# Reading a nanobody interface on ribonuclease VapC

A helical glutamate, its negative charge beside a greasy patch of phenylalanine and isoleucines, marks this site on the bacterial ribonuclease VapC. All structures and effects here come from prediction, and none has been checked by experiment.

Target: MTYLYLLDTNIISELIKNPRGVIFSKIQNVGEDTVCTSIIVACESRFGAEKKNSQKLTEKVEIILDSIEILPLTHPVEQYYAEIRTDLEQQGTPIGGNDLLIAAHCLSLGLTLVTNNVREFSRVPNLKVENWLNPN

Starting nanobody: QVQLVESGGGLVQAGGSLRLSCGASGTVDYIYYTGWYRQASGKQRELVASIFLKSHTHYADSVKGRFTISRDNAKNTVYLQMNSLKPEDTAVYYCKAAYFVGDDFEVYWGQGTQVTVSS

A model of the two together, with the target as the first chain:
Amino acid sequence: MTYLYLLDTNIISELIKNPRGVIFSKIQNVGEDTVCTSIIVACESRFGAEKKNSQKLTEKVEIILDSIEILPLTHPVEQYYAEIRTDLEQQGTPIGGNDLLIAAHCLSLGLTLVTNNVREFSRVPNLKVENWLNPN
Amino acid sequence: QVQLVESGGGLVQAGGSLRLSCGASGTVDYIYYTGWYRQASGKQRELVASIFLKSHTHYADSVKGRFTISRDNAKNTVYLQMNSLKPEDTAVYYCKAAYFVGDDFEVYWGQGTQVTVSS
């Protein structure tokens, strides 16, 4: 399988909230074999469900995470992390720690990041970013 | 109201084959996800194989190359073809599925079907 799109936490959250909405339609359109997510995103999604202590939400999170491939952070993600962080600090526009890891993950694998947080991630050089919640 | 119906379990000799099926007992719109899970005596339940939407499949390392998950869209039924069975595959096999109910999906578990592989 060849992945093209890595889904961010806010996209996973939207899929859980509106399982037959725009994110679902887009997955069908691009092909379910082309989408994946990061272990960092899985951590954030699991934390969100744990924090709410909801059996129904936990079941939905588990279905989504069992459905979409969760990619591990592996070498050479650390090289991209260092380059991105240095560049953003030099620009005076840091991004959050988990977002930095997600961006590095996408770059290390050559994937397009799917996120609603386009403004922050657009600052990362060479990162392909799409917002499936605002298709224009 | 919706109940998952598993079938195809049983007793088989090592090296043999079984085919499990999982179907809904009510009106469902669309299968979002189906996973086969197994639980051996004294062990935790583990994911064996899954299919997401029409075509995205995943397999546990212990069953790759021996098990195949497939979907019959006309029947809304998911199958697990189990070949080259080993005694270590002995377990209760459970189907877990998510179906659309309107604009949301609901999660269902089957009651399980016993697979016993004799040496």
């Amino acid at each position: 399988m060849t992945y093209l799109y890595l889904l961010d936490t806010n996209i996973i959250s939207e899929l859980i909230k509106n399982p037959r909405g725009v994110i679902f339609s887009k997955i069908q359109n691009v092909g379910e074999d082309t989408v994946c997510t990061s272990i960092i995103v899985a951590c954030e999604s699991r934390f969100g469900a744990e924090k709410k202590n909801s059996q129904k939400l936990t079941e939905k999170v588990e279905i989504i995470l069992d459905s979409i491939e969760i990619l591990p952070l592996t070498h050479p993600v650390e090289q991209y992390y260092a380059e991105i962080r240095t560049d953003l600090e030099q620009q005076g526009t840091p991004i959050g720690g988990n977002d930095l890891l997600i961006a590095a993950h996408c770059l290390s694998l050559g994937l397009t990041l799917v996120t609603n947080n386009v403004r922050e991630f657009s600052r990362v050089p060479n990162l392909k970013v799409e917002n499936w919640l605002n298709p224009n | 109201q919706v109940q998952l119906v598993e079938s195809g379990g049983g007793l088989v000799q090592a090296g043999g084959s079984l085919r499990l099926s999982c179907g809904a007992s009510g009106t469902v719109d669309y299968i979002y996800y189906t996973g086969w899970y197994r639980q051996a005596s004294g062990k935790q339940r583990e994911l064996v194989a899954s299919i997401f939407l029409k075509s995205h499949t995943h397999y546990a390392d212990s069953v790759k190359g021996r098990f195949t998950i497939s979907r019959d869209n006309a029947k809304n039924t998911v199958y697990l073809q189990m070949n080259s069975l080993k005694p270590e595959d002995t377990a209760v096999y459970y189907c877990k599925a998510a179906y659309f109910v309107g604009d949301d999906f609901e999660v269902y578990w089957g009651q399980g079907t016993q697979v016993t592989v004799s040496s």

Numbering runs sequentially along each chain, without an antibody scheme. Swaps are always in the binder, and each variant is compared with the parent sequence, the best design so far.

## Around the target's Glu32 and Ile63

Problem: What follows from swapping phenylalanine 52 to leucine and serine 55 to lysine, both in CDR2?

Solution: A large predicted loss, with no reliable binding pose. In the parent sequence, Phe52 rests against target Ile27, Glu32 and Ser67, while Ser55 hydrogen-bonds to Glu32. Either swap could be responsible.

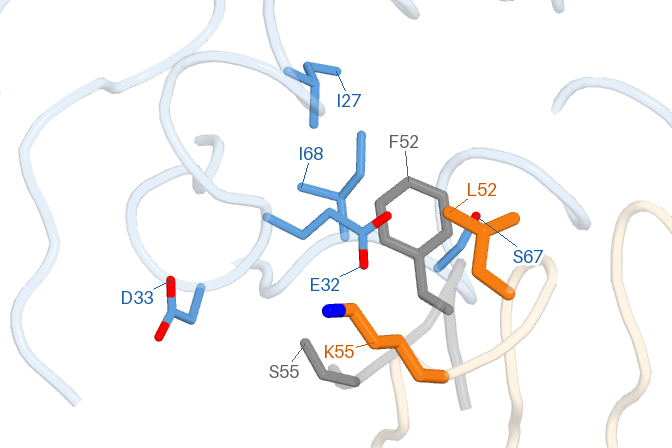
Phenylalanine 52 to leucine and serine 55 to lysine near target Glu32 and Ser67, with old side chains gray, new ones orange and target residues blue. Each close-up shows one of several predicted models, with close polar atoms joined by dashes; the description keeps to bonds found in a majority of the models.

Problem: What does valine 107 to isoleucine do in CDR3?

Solution: The prediction holds level. The longer side chain keeps target Ile63 and reaches Glu59 and Lys60, to no evident benefit.

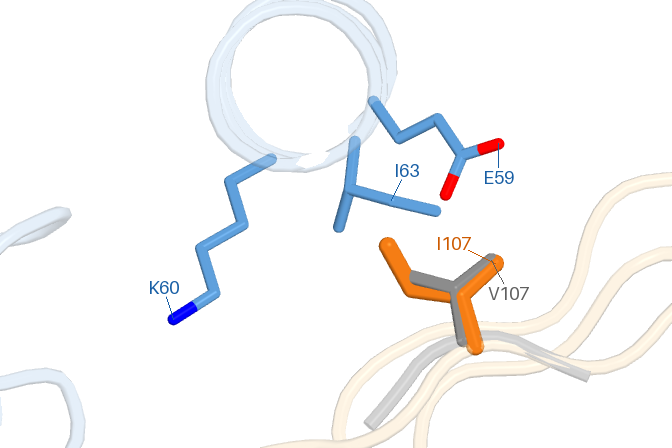
Valine 107 to isoleucine, with target Glu59, Lys60 and Ile63.

Problem: How does phenylalanine 100 to tryptophan fare in CDR3?

Solution: It brings a large predicted loss. Both rings touch target Pro19, Arg20 and Phe24, but binder Ser55 loses a hydrogen bond to Glu32. The extra bulk may shift the binder's seating.

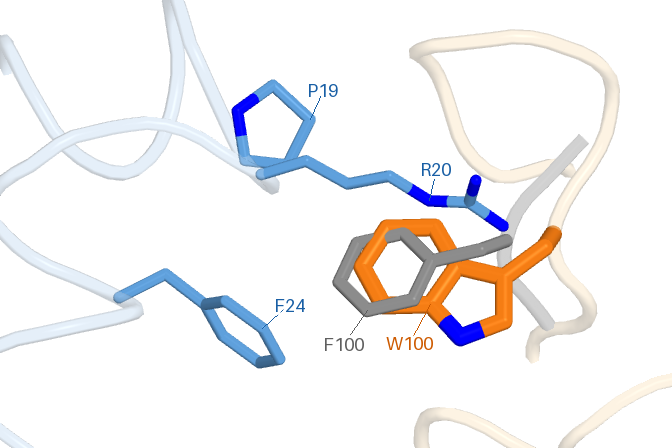
Phenylalanine 100 to tryptophan, with target Pro19, Arg20 and Phe24.

Problem: What comes of lysine 54 to glutamate in CDR2?

Solution: A predicted gain, and the swap is kept. Either residue bonds to target Glu32 through its own backbone. Binder Ser55 adds a hydrogen bond to Asp33, and Val107 reaches Glu59. Why a negative charge helps beside acidic residues is unclear from these contacts.

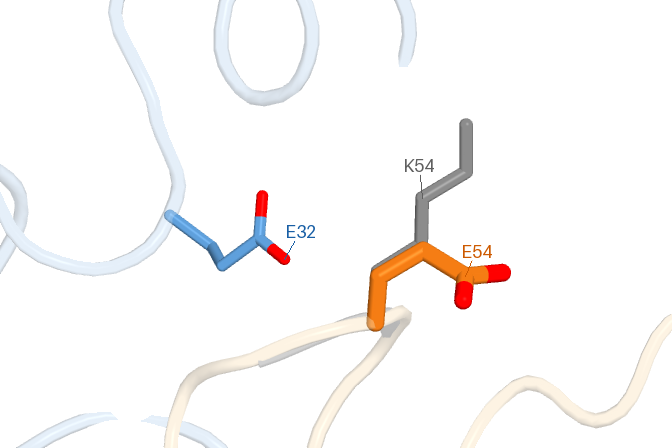
Lysine 54 to glutamate, with target Glu32.

## CDR1 and its neighbours

Problem: What happens with tyrosine 33 to phenylalanine in CDR1?

Solution: This predicted gain joins the parent sequence. The ring still meets target Ile63, Asp66 and Ser67, so the hydroxyl appears unnecessary and may be costly to bury. Binder Tyr30 gains contact with Phe24 and His56 with Asp33, although Ser55 loses its bond to Asp33.

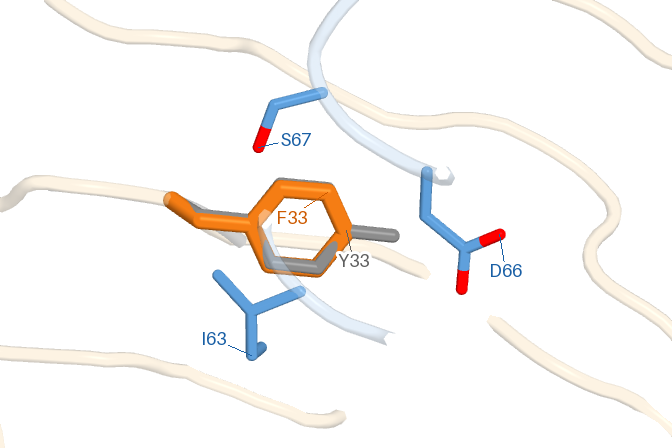
Tyrosine 33 to phenylalanine, with target Ile63, Asp66 and Ser67.

Problem: And tyrosine 32 to valine, next door?

Solution: The predicted effect is neutral. Tyrosine lies against target Phe24, Ile63 and Ile64, whereas valine makes no lasting contact. The contacts leave this tolerance unexplained.

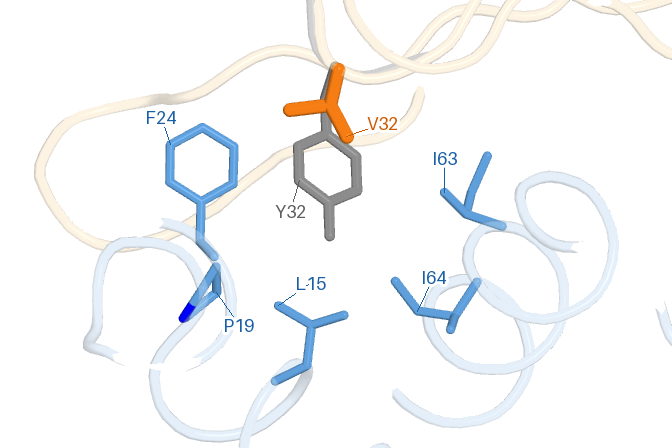
Tyrosine 32 to valine, with target Phe24, Ile63 and Ile64.

Problem: How does histidine 56 to asparagine affect CDR2?

Solution: The result is a predicted loss. Histidine touches target Glu32, Asp33 and Glu69, hydrogen-bonding to Asp33. Asparagine bonds to the Glu32 backbone instead and loses Glu69. A ring that donates hydrogen bonds probably suits this acidic cluster better.

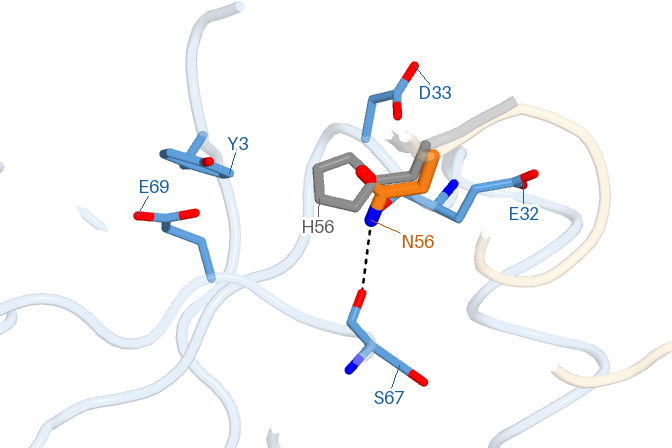
Histidine 56 to asparagine, with target Glu32, Asp33 and Glu69.

## Along the target's Arg20 and Ile63

Problem: What does aspartate 103 to glutamate do in CDR3?

Solution: Little changes in the prediction. Both acids merely graze target Pro19 and Arg20, and the added length yields no salt bridge.

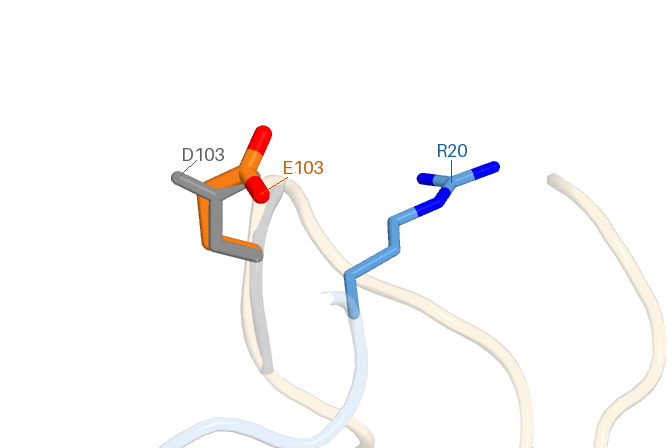
Aspartate 103 to glutamate, with target Arg20.

Problem: What follows from valine 107 to alanine?

Solution: Neither a predicted gain nor a loss. Alanine still touches target Ile63. Binder Phe52 picks up Ile27 and Phe105 picks up Ile64, while Phe33 leaves Ile63 and Glu106 loses its salt bridge to target Lys56. Taken with isoleucine, this suggests size matters little here.

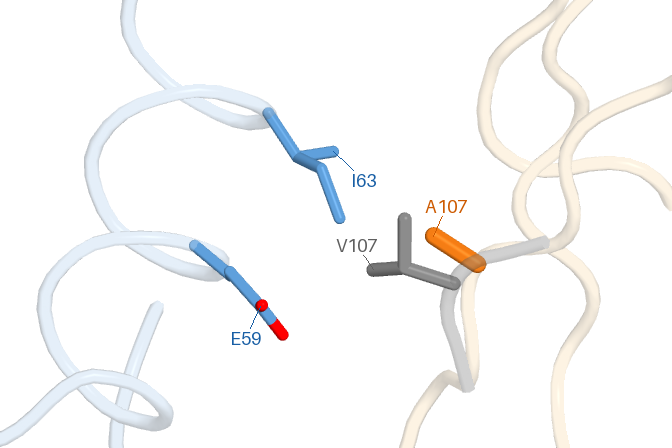
Valine 107 to alanine, with target Glu59 and Ile63.

Problem: How does phenylalanine 33 to alanine fare?

Solution: A predicted loss follows. Alanine keeps only target Ile63, giving up Asp66 and Ser67. Binder Tyr32 and Phe105 slip off Ile63, and Tyr30 off Phe24. New contacts, including a salt bridge from binder Lys96 to Glu62, do not compensate. The ring probably supports the surrounding packing.

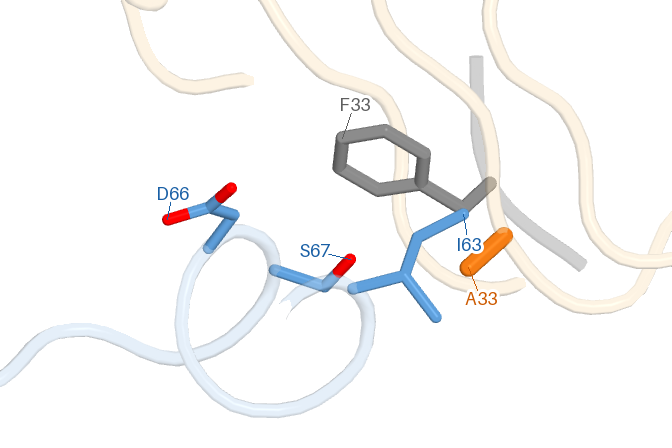
Phenylalanine 33 to alanine, with target Ile63, Asp66 and Ser67.

Problem: What comes of aspartate 103 to tyrosine?

Solution: The prediction is essentially unchanged. Tyrosine only brushes target Asn18, Pro19 and Arg20, while framework Tyr37 settles against Asp66. Position 103 seems too peripheral for its charge to matter.

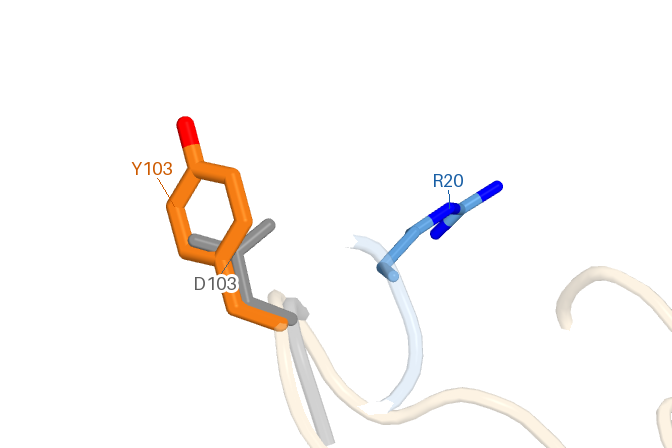
Aspartate 103 to tyrosine, with target Arg20.

## The CDR2 and CDR3 flanks

Problem: What happens with serine 55 to histidine and histidine 58 to leucine, both in CDR2?

Solution: Together they give a predicted gain, and both are carried forward. His55 keeps serine's bonds to target Glu32, presses against it and adds a hydrogen bond to Asp33. Leu58 trades a hydrogen bond to Glu69 for packing along Ser67, Ile68 and Glu69. Binder Tyr37 and Ser50 also gain contacts with Asp66. Broader coverage may explain the gain, but neither swap can be credited alone.

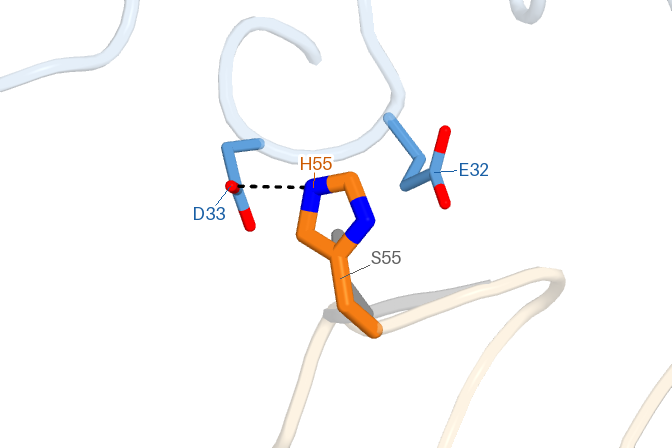
Serine 55 to histidine, with target Glu32 and Asp33.

Problem: What does phenylalanine 105 to tryptophan do in CDR3?

Solution: It leaves the prediction about even. Tryptophan retains target Pro19, Lys60 and Ile63, adds Ile16 and Ile64, and hydrogen-bonds to the Ile16 backbone. There is apparently room for it, though the extra contacts bring no advantage.

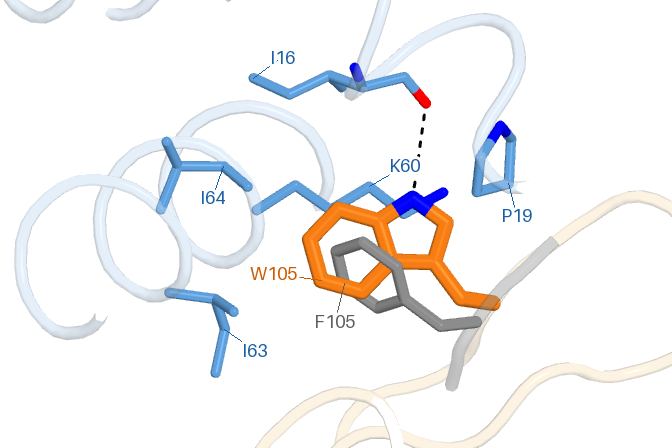
Phenylalanine 105 to tryptophan, with target Ile16, Pro19, Lys60, Ile63 and Ile64.

Problem: What follows from phenylalanine 52 to aspartate with leucine 58 to alanine?

Solution: The predicted loss is large, and the binder cannot be placed with confidence. In the parent sequence, both residues cover target Ser67 and Ile68, and Phe52 also meets Glu32. Lost packing and repulsion from Glu32 are plausible causes, but the swaps cannot be separated.

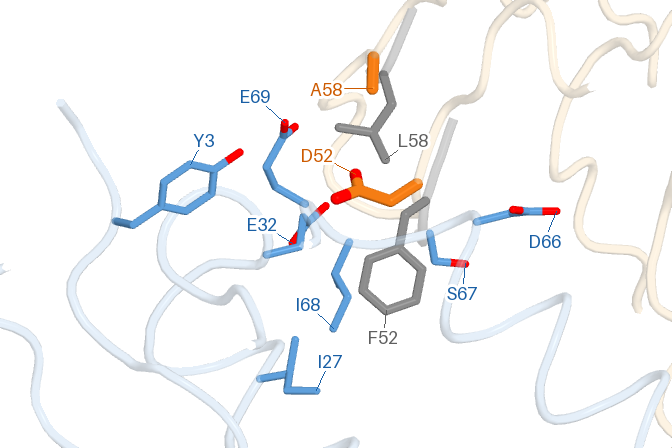
Phenylalanine 52 to aspartate and leucine 58 to alanine, laid onto the earlier pose near target Glu32, Ser67 and Ile68.

Problem: How does leucine 53 to asparagine fare with leucine 58 to glutamate, both in CDR2?

Solution: The pair produces a large predicted loss and an uncertain pose. Leu53 normally lies against target Phe24 and Glu32, and Leu58 along Ser67 to Glu69. Both greasy contacts turn polar, and Glu58 may repel Glu69, though either swap could dominate.

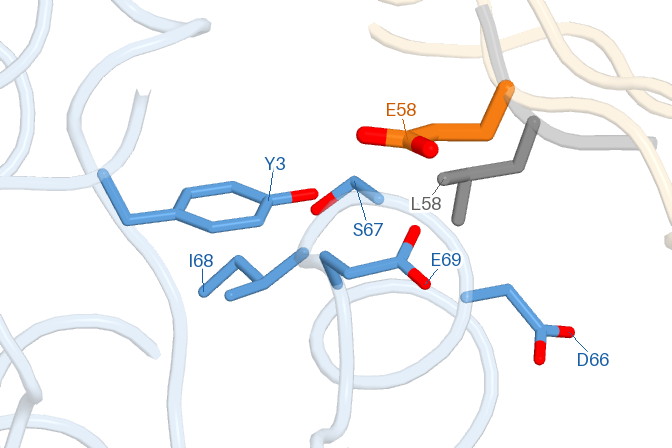
Leucine 58 to glutamate, with target Asp66, Ser67, Ile68 and Glu69.

## The whole interface

The best design carries tyrosine 33 to phenylalanine, lysine 54 to glutamate, serine 55 to histidine and histidine 58 to leucine. It shows a large predicted gain over the start, with a confidently modelled interface.

Final nanobody: QVQLVESGGGLVQAGGSLRLSCGASGTVDYIYFTGWYRQASGKQRELVASIFLEHHTLYADSVKGRFTISRDNAKNTVYLQMNSLKPEDTAVYYCKAAYFVGDDFEVYWGQGTQVTVSS

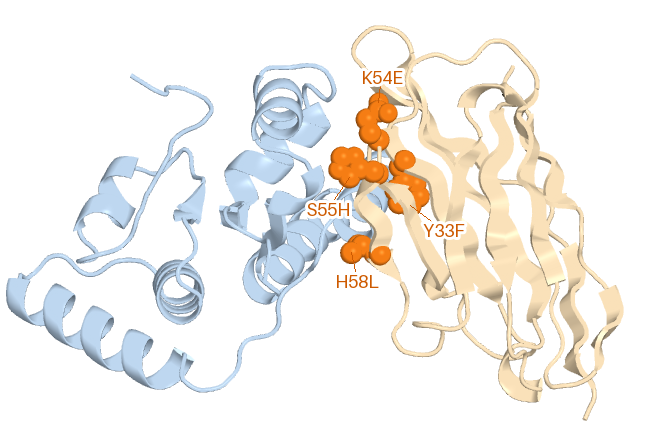
The final complex, with the target pale blue, the binder pale orange and side chains differing from the start as orange spheres.

The predictions favor phenylalanine at binder position 33 over target Ile63, Asp66 and Ser67, and at 100 against Pro19, Arg20 and Phe24. Beside target Glu32 and Asp33, they favor hydrogen-bonding histidines at 55 and 56, with glutamate over lysine at 54. Hydrophobic Phe52, Leu53 and Leu58 look worth keeping in the binder, although the evidence at 52, 53, 55 and 58 comes only from paired swaps.

Binder positions 32, 103, 105 and 107 tolerate the alternatives tried. The predictions argue against enlarging the ring at 100, removing it at 33, putting asparagine at 56, or pairing small or polar replacements across the hydrophobic face of CDR2.